The target is NrdH-redoxin from an unclassified Arthrobacter.

Target sequence: MPLWASTARGGPLLPSITIYSTGPACQPCKAVYRWLDKHGFKGAYSIVISPDNPELAAELKAQGFLQSPVVEIDGLRFGGFDTKELLRILGVEPNFIP

Starting binder: MSERLKKAKEEFKKKADEIIKELGAPKAKAFESFDEEDKIFVYQIVFEKDGTTYQASFMYDLEEGKAYEGELERW

Backbone model:
Amino acid sequence: MPLWASTARGGPLLPSITIYSTGPACQPCKAVYRWLDKHGFKGAYSIVISPDNPELAAELKAQGFLQSPVVEIDGLRFGGFDTKELLRILGVEPNFIP
Amino acid sequence: MSERLKKAKEEFKKKADEIIKELGAPKAKAFESFDEEDKIFVYQIVFEKDGTTYQASFMYDLEEGKAYEGELERW
Repeated sequence: MPLWASTARGGPLLPSITIYSTGPACQPCKAVYRWLDKHGFKGAYSIVISPDNPELAAELKAQGFLQSPVVEIDGLRFGGFDTKELLRILGVEPNFIP
Repeated sequence: MSERLKKAKEEFKKKADEIIKELGAPKAKAFESFDEEDKIFVYQIVFEKDGTTYQASFMYDLEEGKAYEGELERW
């Protein structure tokens, strides 16, 4: 996709999704990945490992995020596996299968 | 179905309490979530020890009938 197409009219066609995680053993993180994959976002989110990014981890803790994961969607952050927040922000149909 | 969920909750809480006791973290916070669509239950404890935040988490998938336990991790 050309860079100019992704910035047309001030935004990408897909939301920006980042998952801040403690690592591979985080079960609520896996639940979020499973939800995203099921609802059409497979390959469309980034995972950031908090111990590898201590300045970022400190920022998240200072903002009051005490649990992994912290989900960030277009700059909005919430903590934990929370499908109500996922549906509210992303506005997707349940069980989307292409 | 709810019986297996109740057993999983009790087992996860017991394991989490053992971690808390073993590590001397009496002020751990617990979080739980159940998603009816995917039919999964998540239980997580978070605590701080010597300035470091730690987490342990568990997941039960009701459709698989399978429990997952995560190792202790740093935040």

All structures and effects on binding described here come from a structure prediction model, not from laboratory tests.

What does F31->L/F58->W/E73->L do to the starting binder? Its F31 rests on the target's Q67, F58 grazes Q27, and E73, in a loop, hydrogen-bonds to the target's T22 and the backbone of A25 and C26.

Prediction: The mutant ranks lower. L31 and W58 keep similar contacts, while L73 lies against the same target loop but cannot form those hydrogen bonds. That may be the cost, though the mutations are not tested separately.

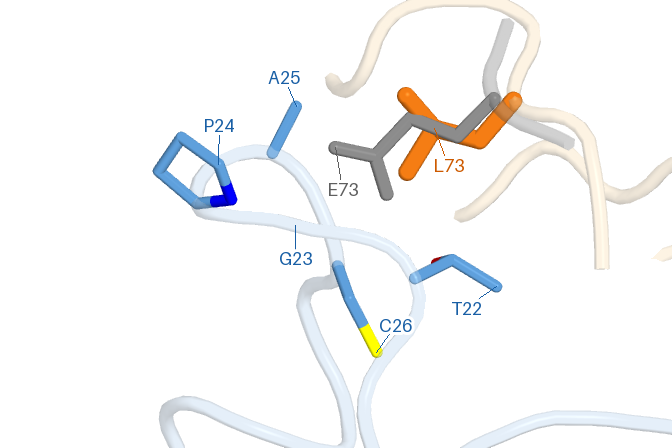
E73->L beside the target's T22 to C26, with the old side chain gray, the new one orange and target residues blue. Here and below, any dashes link polar atoms that lie close in one sampled model; the description keeps to bonds found in a majority of the models.

How does S57->I/Y68->T/E73->Y fare? The binder's S57, on strand 3, hydrogen-bonds to the target backbone at A25 and Q27, Y68 brushes Q27, and E73 holds the T22 loop.

Prediction: It falls far behind, and the model cannot place it reliably. With no contacts to read, one can only suspect that bulkier side chains at 57 and 73 disrupt close polar fits.

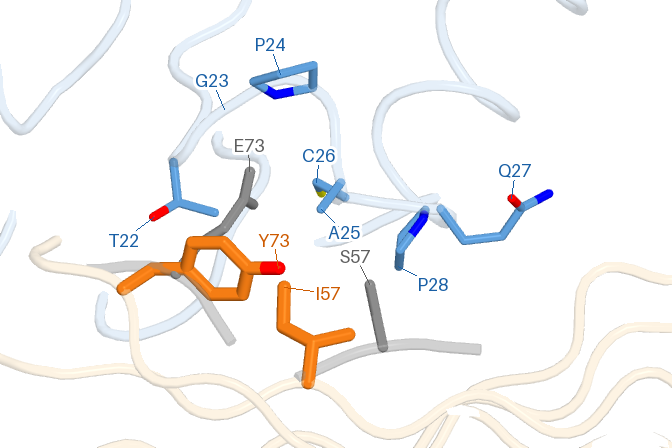
E73->Y and S57->I beside the target's T22 to P28.

What about Q55->I? This strand 3 glutamine touches the target's T22, Q67 and S68, and hydrogen-bonds to the S68 backbone.

Prediction: The mutant comes out ahead and becomes the best design so far. I55 gives up the hydrogen bond and rests on S68, while the binder's V42 and Q44 gain contact with the target's F81 and P28. A branched, nonpolar residue probably suits the strand and lets the sheet settle against the target.

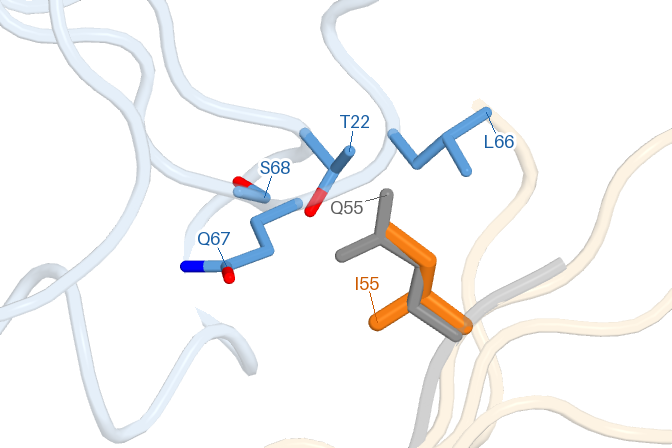
Q55->I with the target's T22, L66, Q67 and S68.

With I55 in place, what does F58->L do? The binder's F58, on strand 3, only skims the target's Q27.

Prediction: The mutant is far less likely to bind, by the model. L58 has no lasting target contact, but so small a loss explains little. The phenylalanine may instead support the binder's own fold.

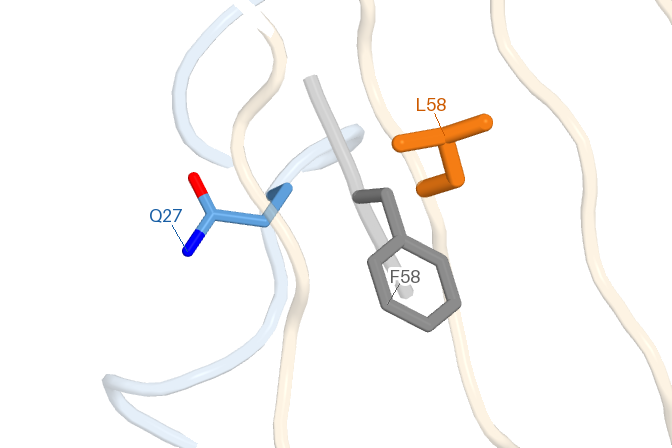
F58->L near the target's Q27.

What follows from D35->E? On binder strand 1, D35 lies against the target's F81 and T83 and hydrogen-bonds to T83.

Prediction: Binding is predicted to diminish. E35 keeps these contacts, but the binder's E37 loses its salt bridge to the target's K38, and D38 lies less closely against that lysine. The longer side chain may displace the acidic loop.

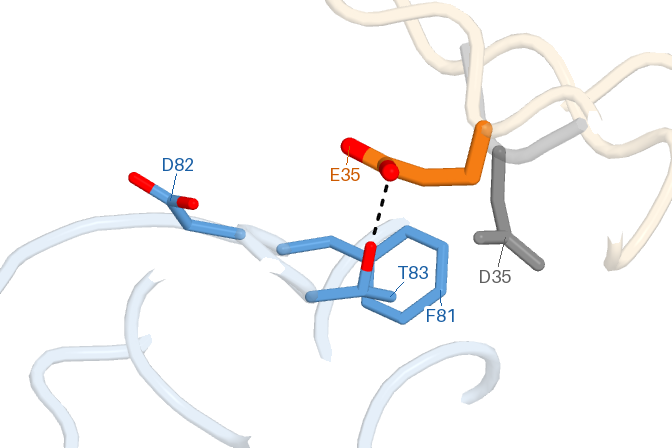
D35->E with the target's F81, D82 and T83.

How does E18->K/K29->I/S33->A compare? The binder's E18 sits on its helix, clear of the target. On strand 1, K29 touches the target's L66 and S33 hydrogen-bonds to the F81 backbone.

Prediction: It ranks about level and is not kept. K18 makes no contact, and I29 and A33 only graze their partners, so the serine's hydrogen bond seems dispensable here.

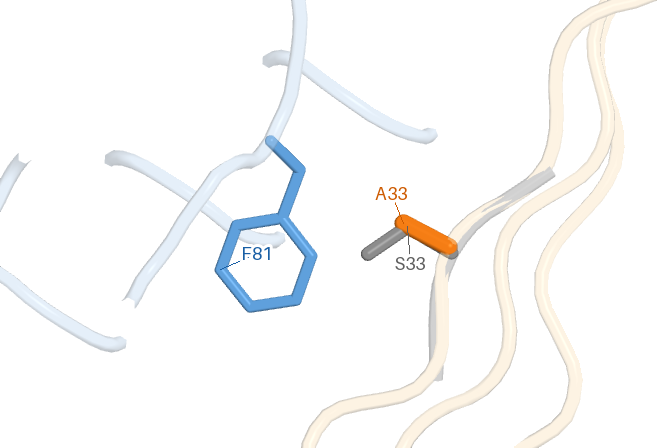
S33->A beside the target's F81.

What happens with E73->R? The binder's glutamate hydrogen-bonds to the target's T22 and the backbone of A25 and C26.

Prediction: The mutant is predicted to bind far worse. R73 bonds to the T22 backbone instead and touches A25, while the binder's S57 loses its bond to A25. A long, positive side chain probably fits poorly where glutamate accepted hydrogen bonds.

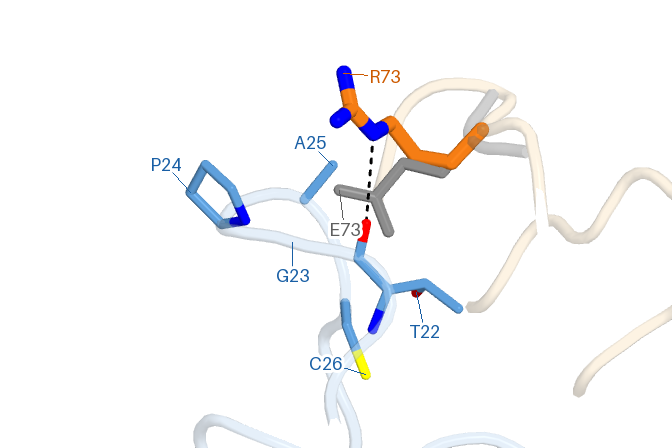
E73->R beside the target's T22 to C26.

Where does I40->T/E63->D/G70->V land? The binder's I40, on strand 2, leans on the target's R34, E63 has no steady partner, and G70, on strand 4, skirts A25 and Q27.

Prediction: It lands far behind. T40 gains a hydrogen bond to R34 and D63 stays clear, but the binder's S57 loses its bonds to the A25 and Q27 backbone. Valine's added bulk nearby is one possible cause.

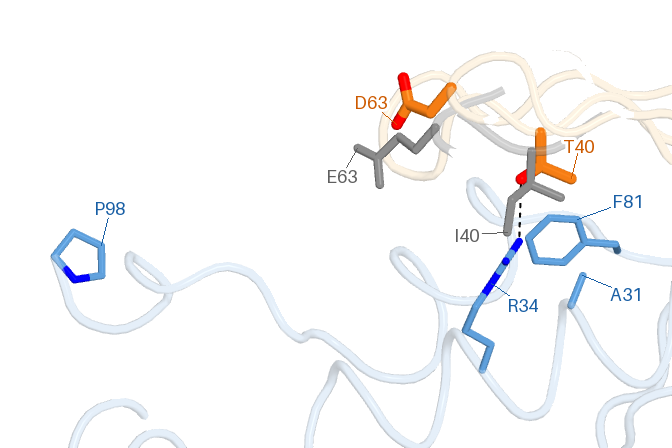
I40->T and E63->D with the target's A31, R34 and F81.

What is the effect of D38->S/S57->N/F58->L? The binder's D38 forms a salt bridge with the target's K38, S57 bonds to the A25 and Q27 backbone, and F58 grazes Q27.

Prediction: The mutant ranks far lower. S38 touches the target's F81 and N57 touches P28, with the old polar links gone. Since F58->L does great harm alone, the share of the other mutations is unclear.

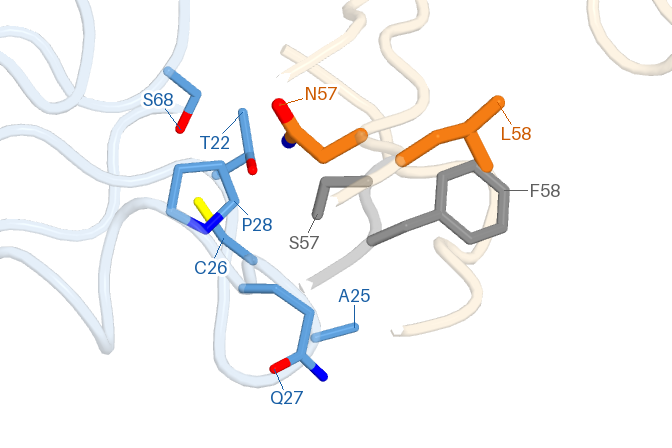
S57->N and F58->L with the target's A25, Q27 and P28.

And F31->I/E37->K/E73->D? The binder's F31 rests on the target's Q67, E37 pairs with K38, and E73 bonds to the T22 loop.

Prediction: Binding is predicted to diminish sharply. I31 still meets Q67, but K37 loses the salt bridge and D73 touches T22 without hydrogen bonds. A reversed charge and a shorter reach could both contribute.

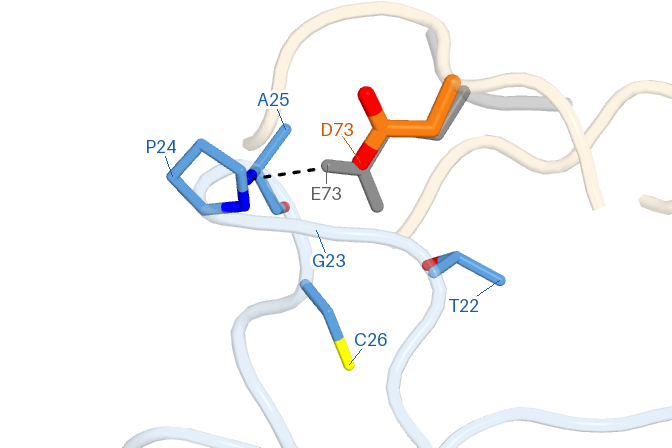
E73->D beside the target's T22 to C26.

What does F58->H bring? The binder's phenylalanine has just a glancing contact with the target's Q27.

Prediction: The mutant comes out far behind. H58 makes no steady contact, and the binder's links from S57 to the target's A25 and from E37 to K38 disappear. Like leucine, histidine may be a poor substitute for a large hydrophobic ring supporting the sheet.

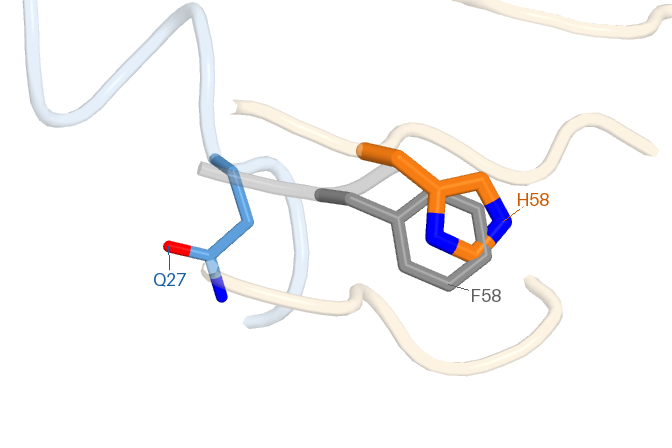
F58->H near the target's Q27.

How does K29->R/L62->D/E73->H do? The binder's K29 touches the target's L66, L62 sits in a loop off the interface, and E73 bonds to T22 and the nearby backbone.

Prediction: It ranks higher and is now the best design so far. R29 still touches L66, D62 stays clear, and H73 keeps a hydrogen bond to T22 while resting on A25. The binder's Y68 gains a bond to the target's R34, and M59 reaches A31. Histidine seems to suit the loop, but no mutation can take sole credit.

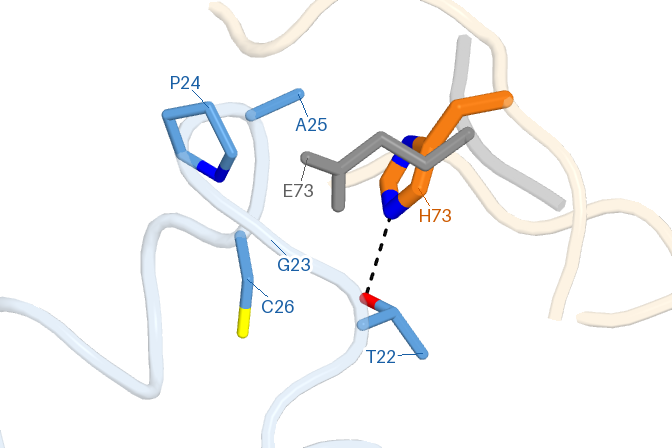
E73->H beside the target's T22 to C26.

On that new background, what of I55->P/E63->K/E71->A? The binder's I55 lies against the target's T22 and S68, E63 is out of contact, and the loop residue E71 brushes A25.

Prediction: This mutant is predicted to bind much worse. P55 only grazes T22, K63 and A71 change little in contact, and the binder's Q44 loses its packing against P28 and S68. Proline lacks a backbone NH and may distort strand 3.

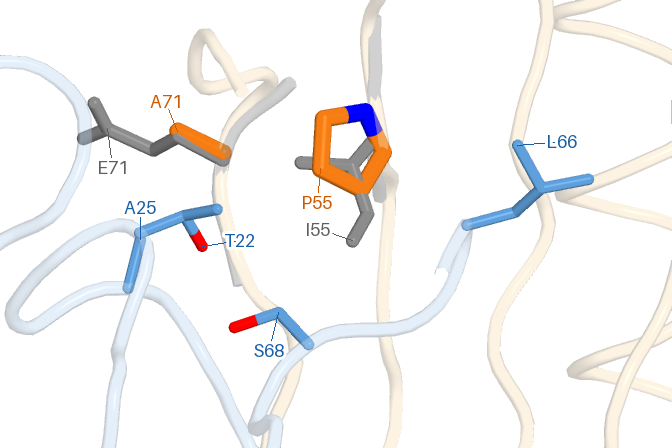
I55->P and E71->A with the target's T22, A25, L66 and S68.

What comes of F58->Y/E64->Y/R74->W? These binder residues touch the target only lightly: F58 at Q27, E64 at R34, and R74 at T22 and P51.

Prediction: The mutant ranks lower. The new rings add no firm contact, and the binder's Y68 loses its bond to R34. The contacts do not reveal which mutation is responsible.

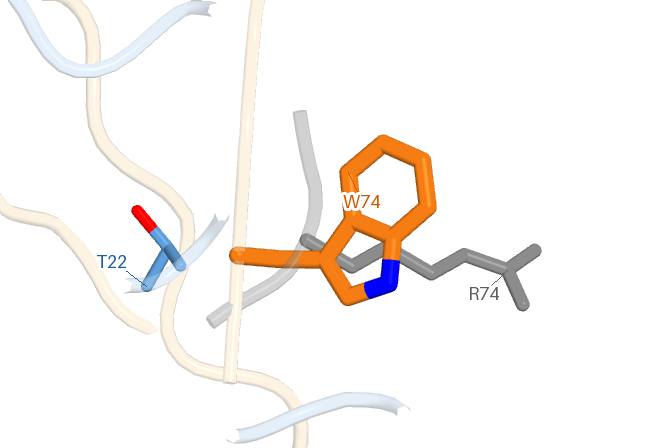
R74->W near the target's T22.

How does F31->E/I55->K/F58->L turn out? The binder's F31 covers the target's L66 and Q67, I55 meets T22 and S68, and F58 skims Q27.

Prediction: It is much less likely to bind, by the model, which finds no dependable placement. F58->L could account for this, and charging two hydrophobic contact positions may add to the damage.

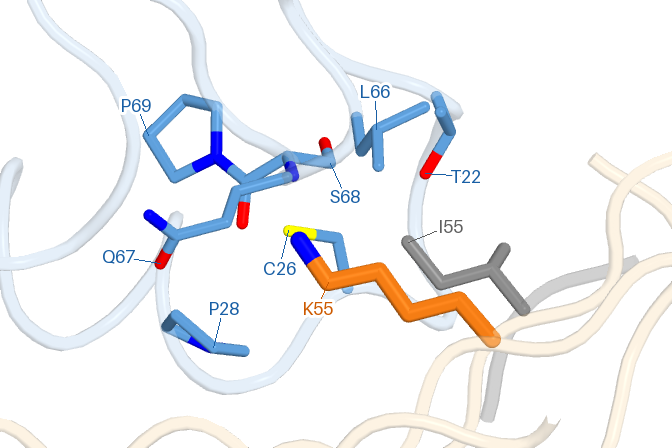
I55->K, laid onto the earlier design's pose, with the target's T22, P28, Q67 and S68.

What does K6->R/A30->P/E71->A change? The binder's K6, on the helix, and A30, on strand 1, have no steady target contact, while E71 brushes the target's A25.

Prediction: The mutations are predicted to boost binding, giving a new best design so far. None adds a contact itself, but the binder's E48 gains a salt bridge to the target's K61, V46 reaches L66, and Q44 meets Q67. The benefit is probably indirect, perhaps a shift in the sheet.

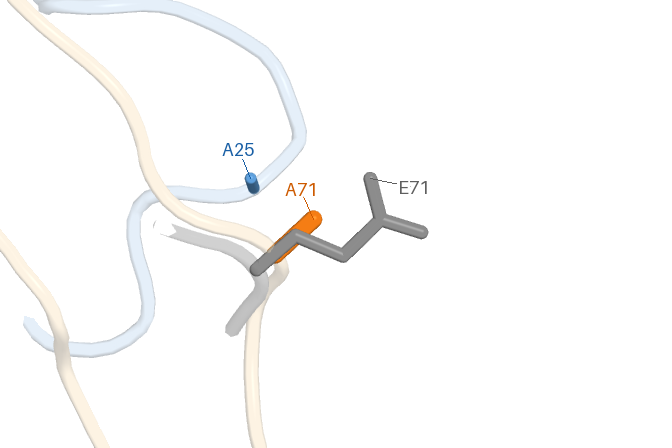
E71->A near the target's A25.

With those mutations carried forward, what does G70->V do? This strand 4 glycine lies just beside the target's A25 and Q27.

Prediction: The mutant falls far behind. V70 has no steady target contact, and the binder loses the S57 bond to A25 and the E48 salt bridge to K61. As in the earlier mutant containing G70->V, a side chain here may push the sheet away from the target.

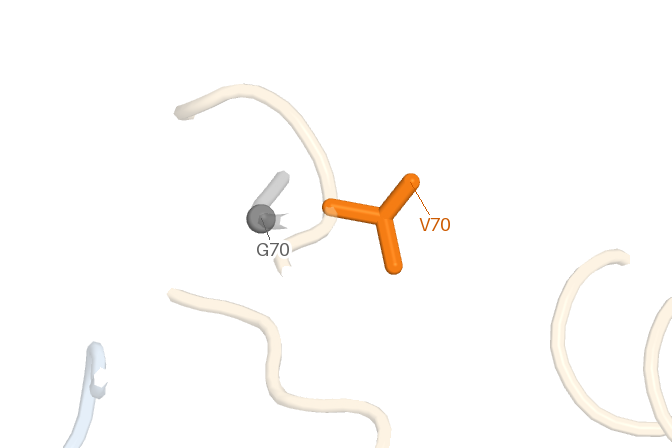
G70->V, with the old binder laid onto the new pose and no target residue close enough to draw.

The best design overall carries K6->R/K29->R/A30->P/Q55->I/L62->D/E71->A/E73->H. It ranks far higher than the start, and the model is confident of its interface.

Final binder: MSERLRKAKEEFKKKADEIIKELGAPKARPFESFDEEDKIFVYQIVFEKDGTTYIASFMYDDEEGKAYEGALHRW

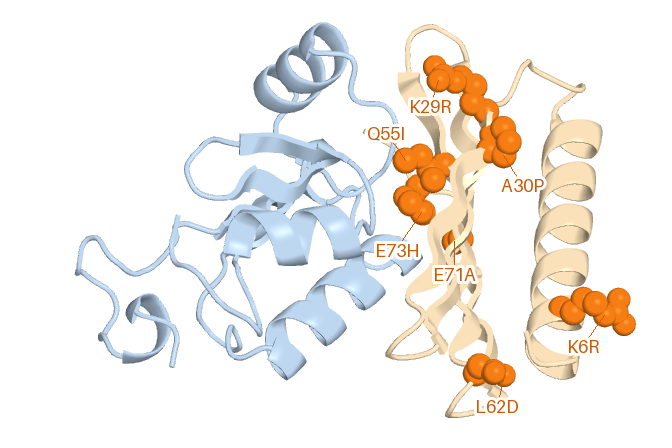
The final complex, with the target pale blue, the binder pale orange and side chains that differ from the start as orange spheres.

What does this target want from a binder? The predictions favor a sheet that lies close against the target's T22 to P28 stretch. The binder's small, polar S57 bonds to the backbone there, with glycine nearby at 70, and histidine or glutamate at 73 hydrogen-bonds to T22. Isoleucine is favored over glutamine at 55, against the target's S68.

In the final model, the binder's F31, V46 and W75 add hydrophobic contacts around the target's L66 to V70, Q44 bonds to the S68 backbone, and I40 and V42 meet F81. The acidic D38, E48 and D61 pair with the target's K38, K61 and R34, though most of these positions are never varied alone.

The predictions argue against replacing the binder's F58, despite its slight contact, and against valine at 70, arginine at 73 and glutamate at 35. Larger residues at 57, proline or lysine at 55, and leucine, tyrosine or aspartate at 73 also look unfavorable, though they appear only alongside other mutations.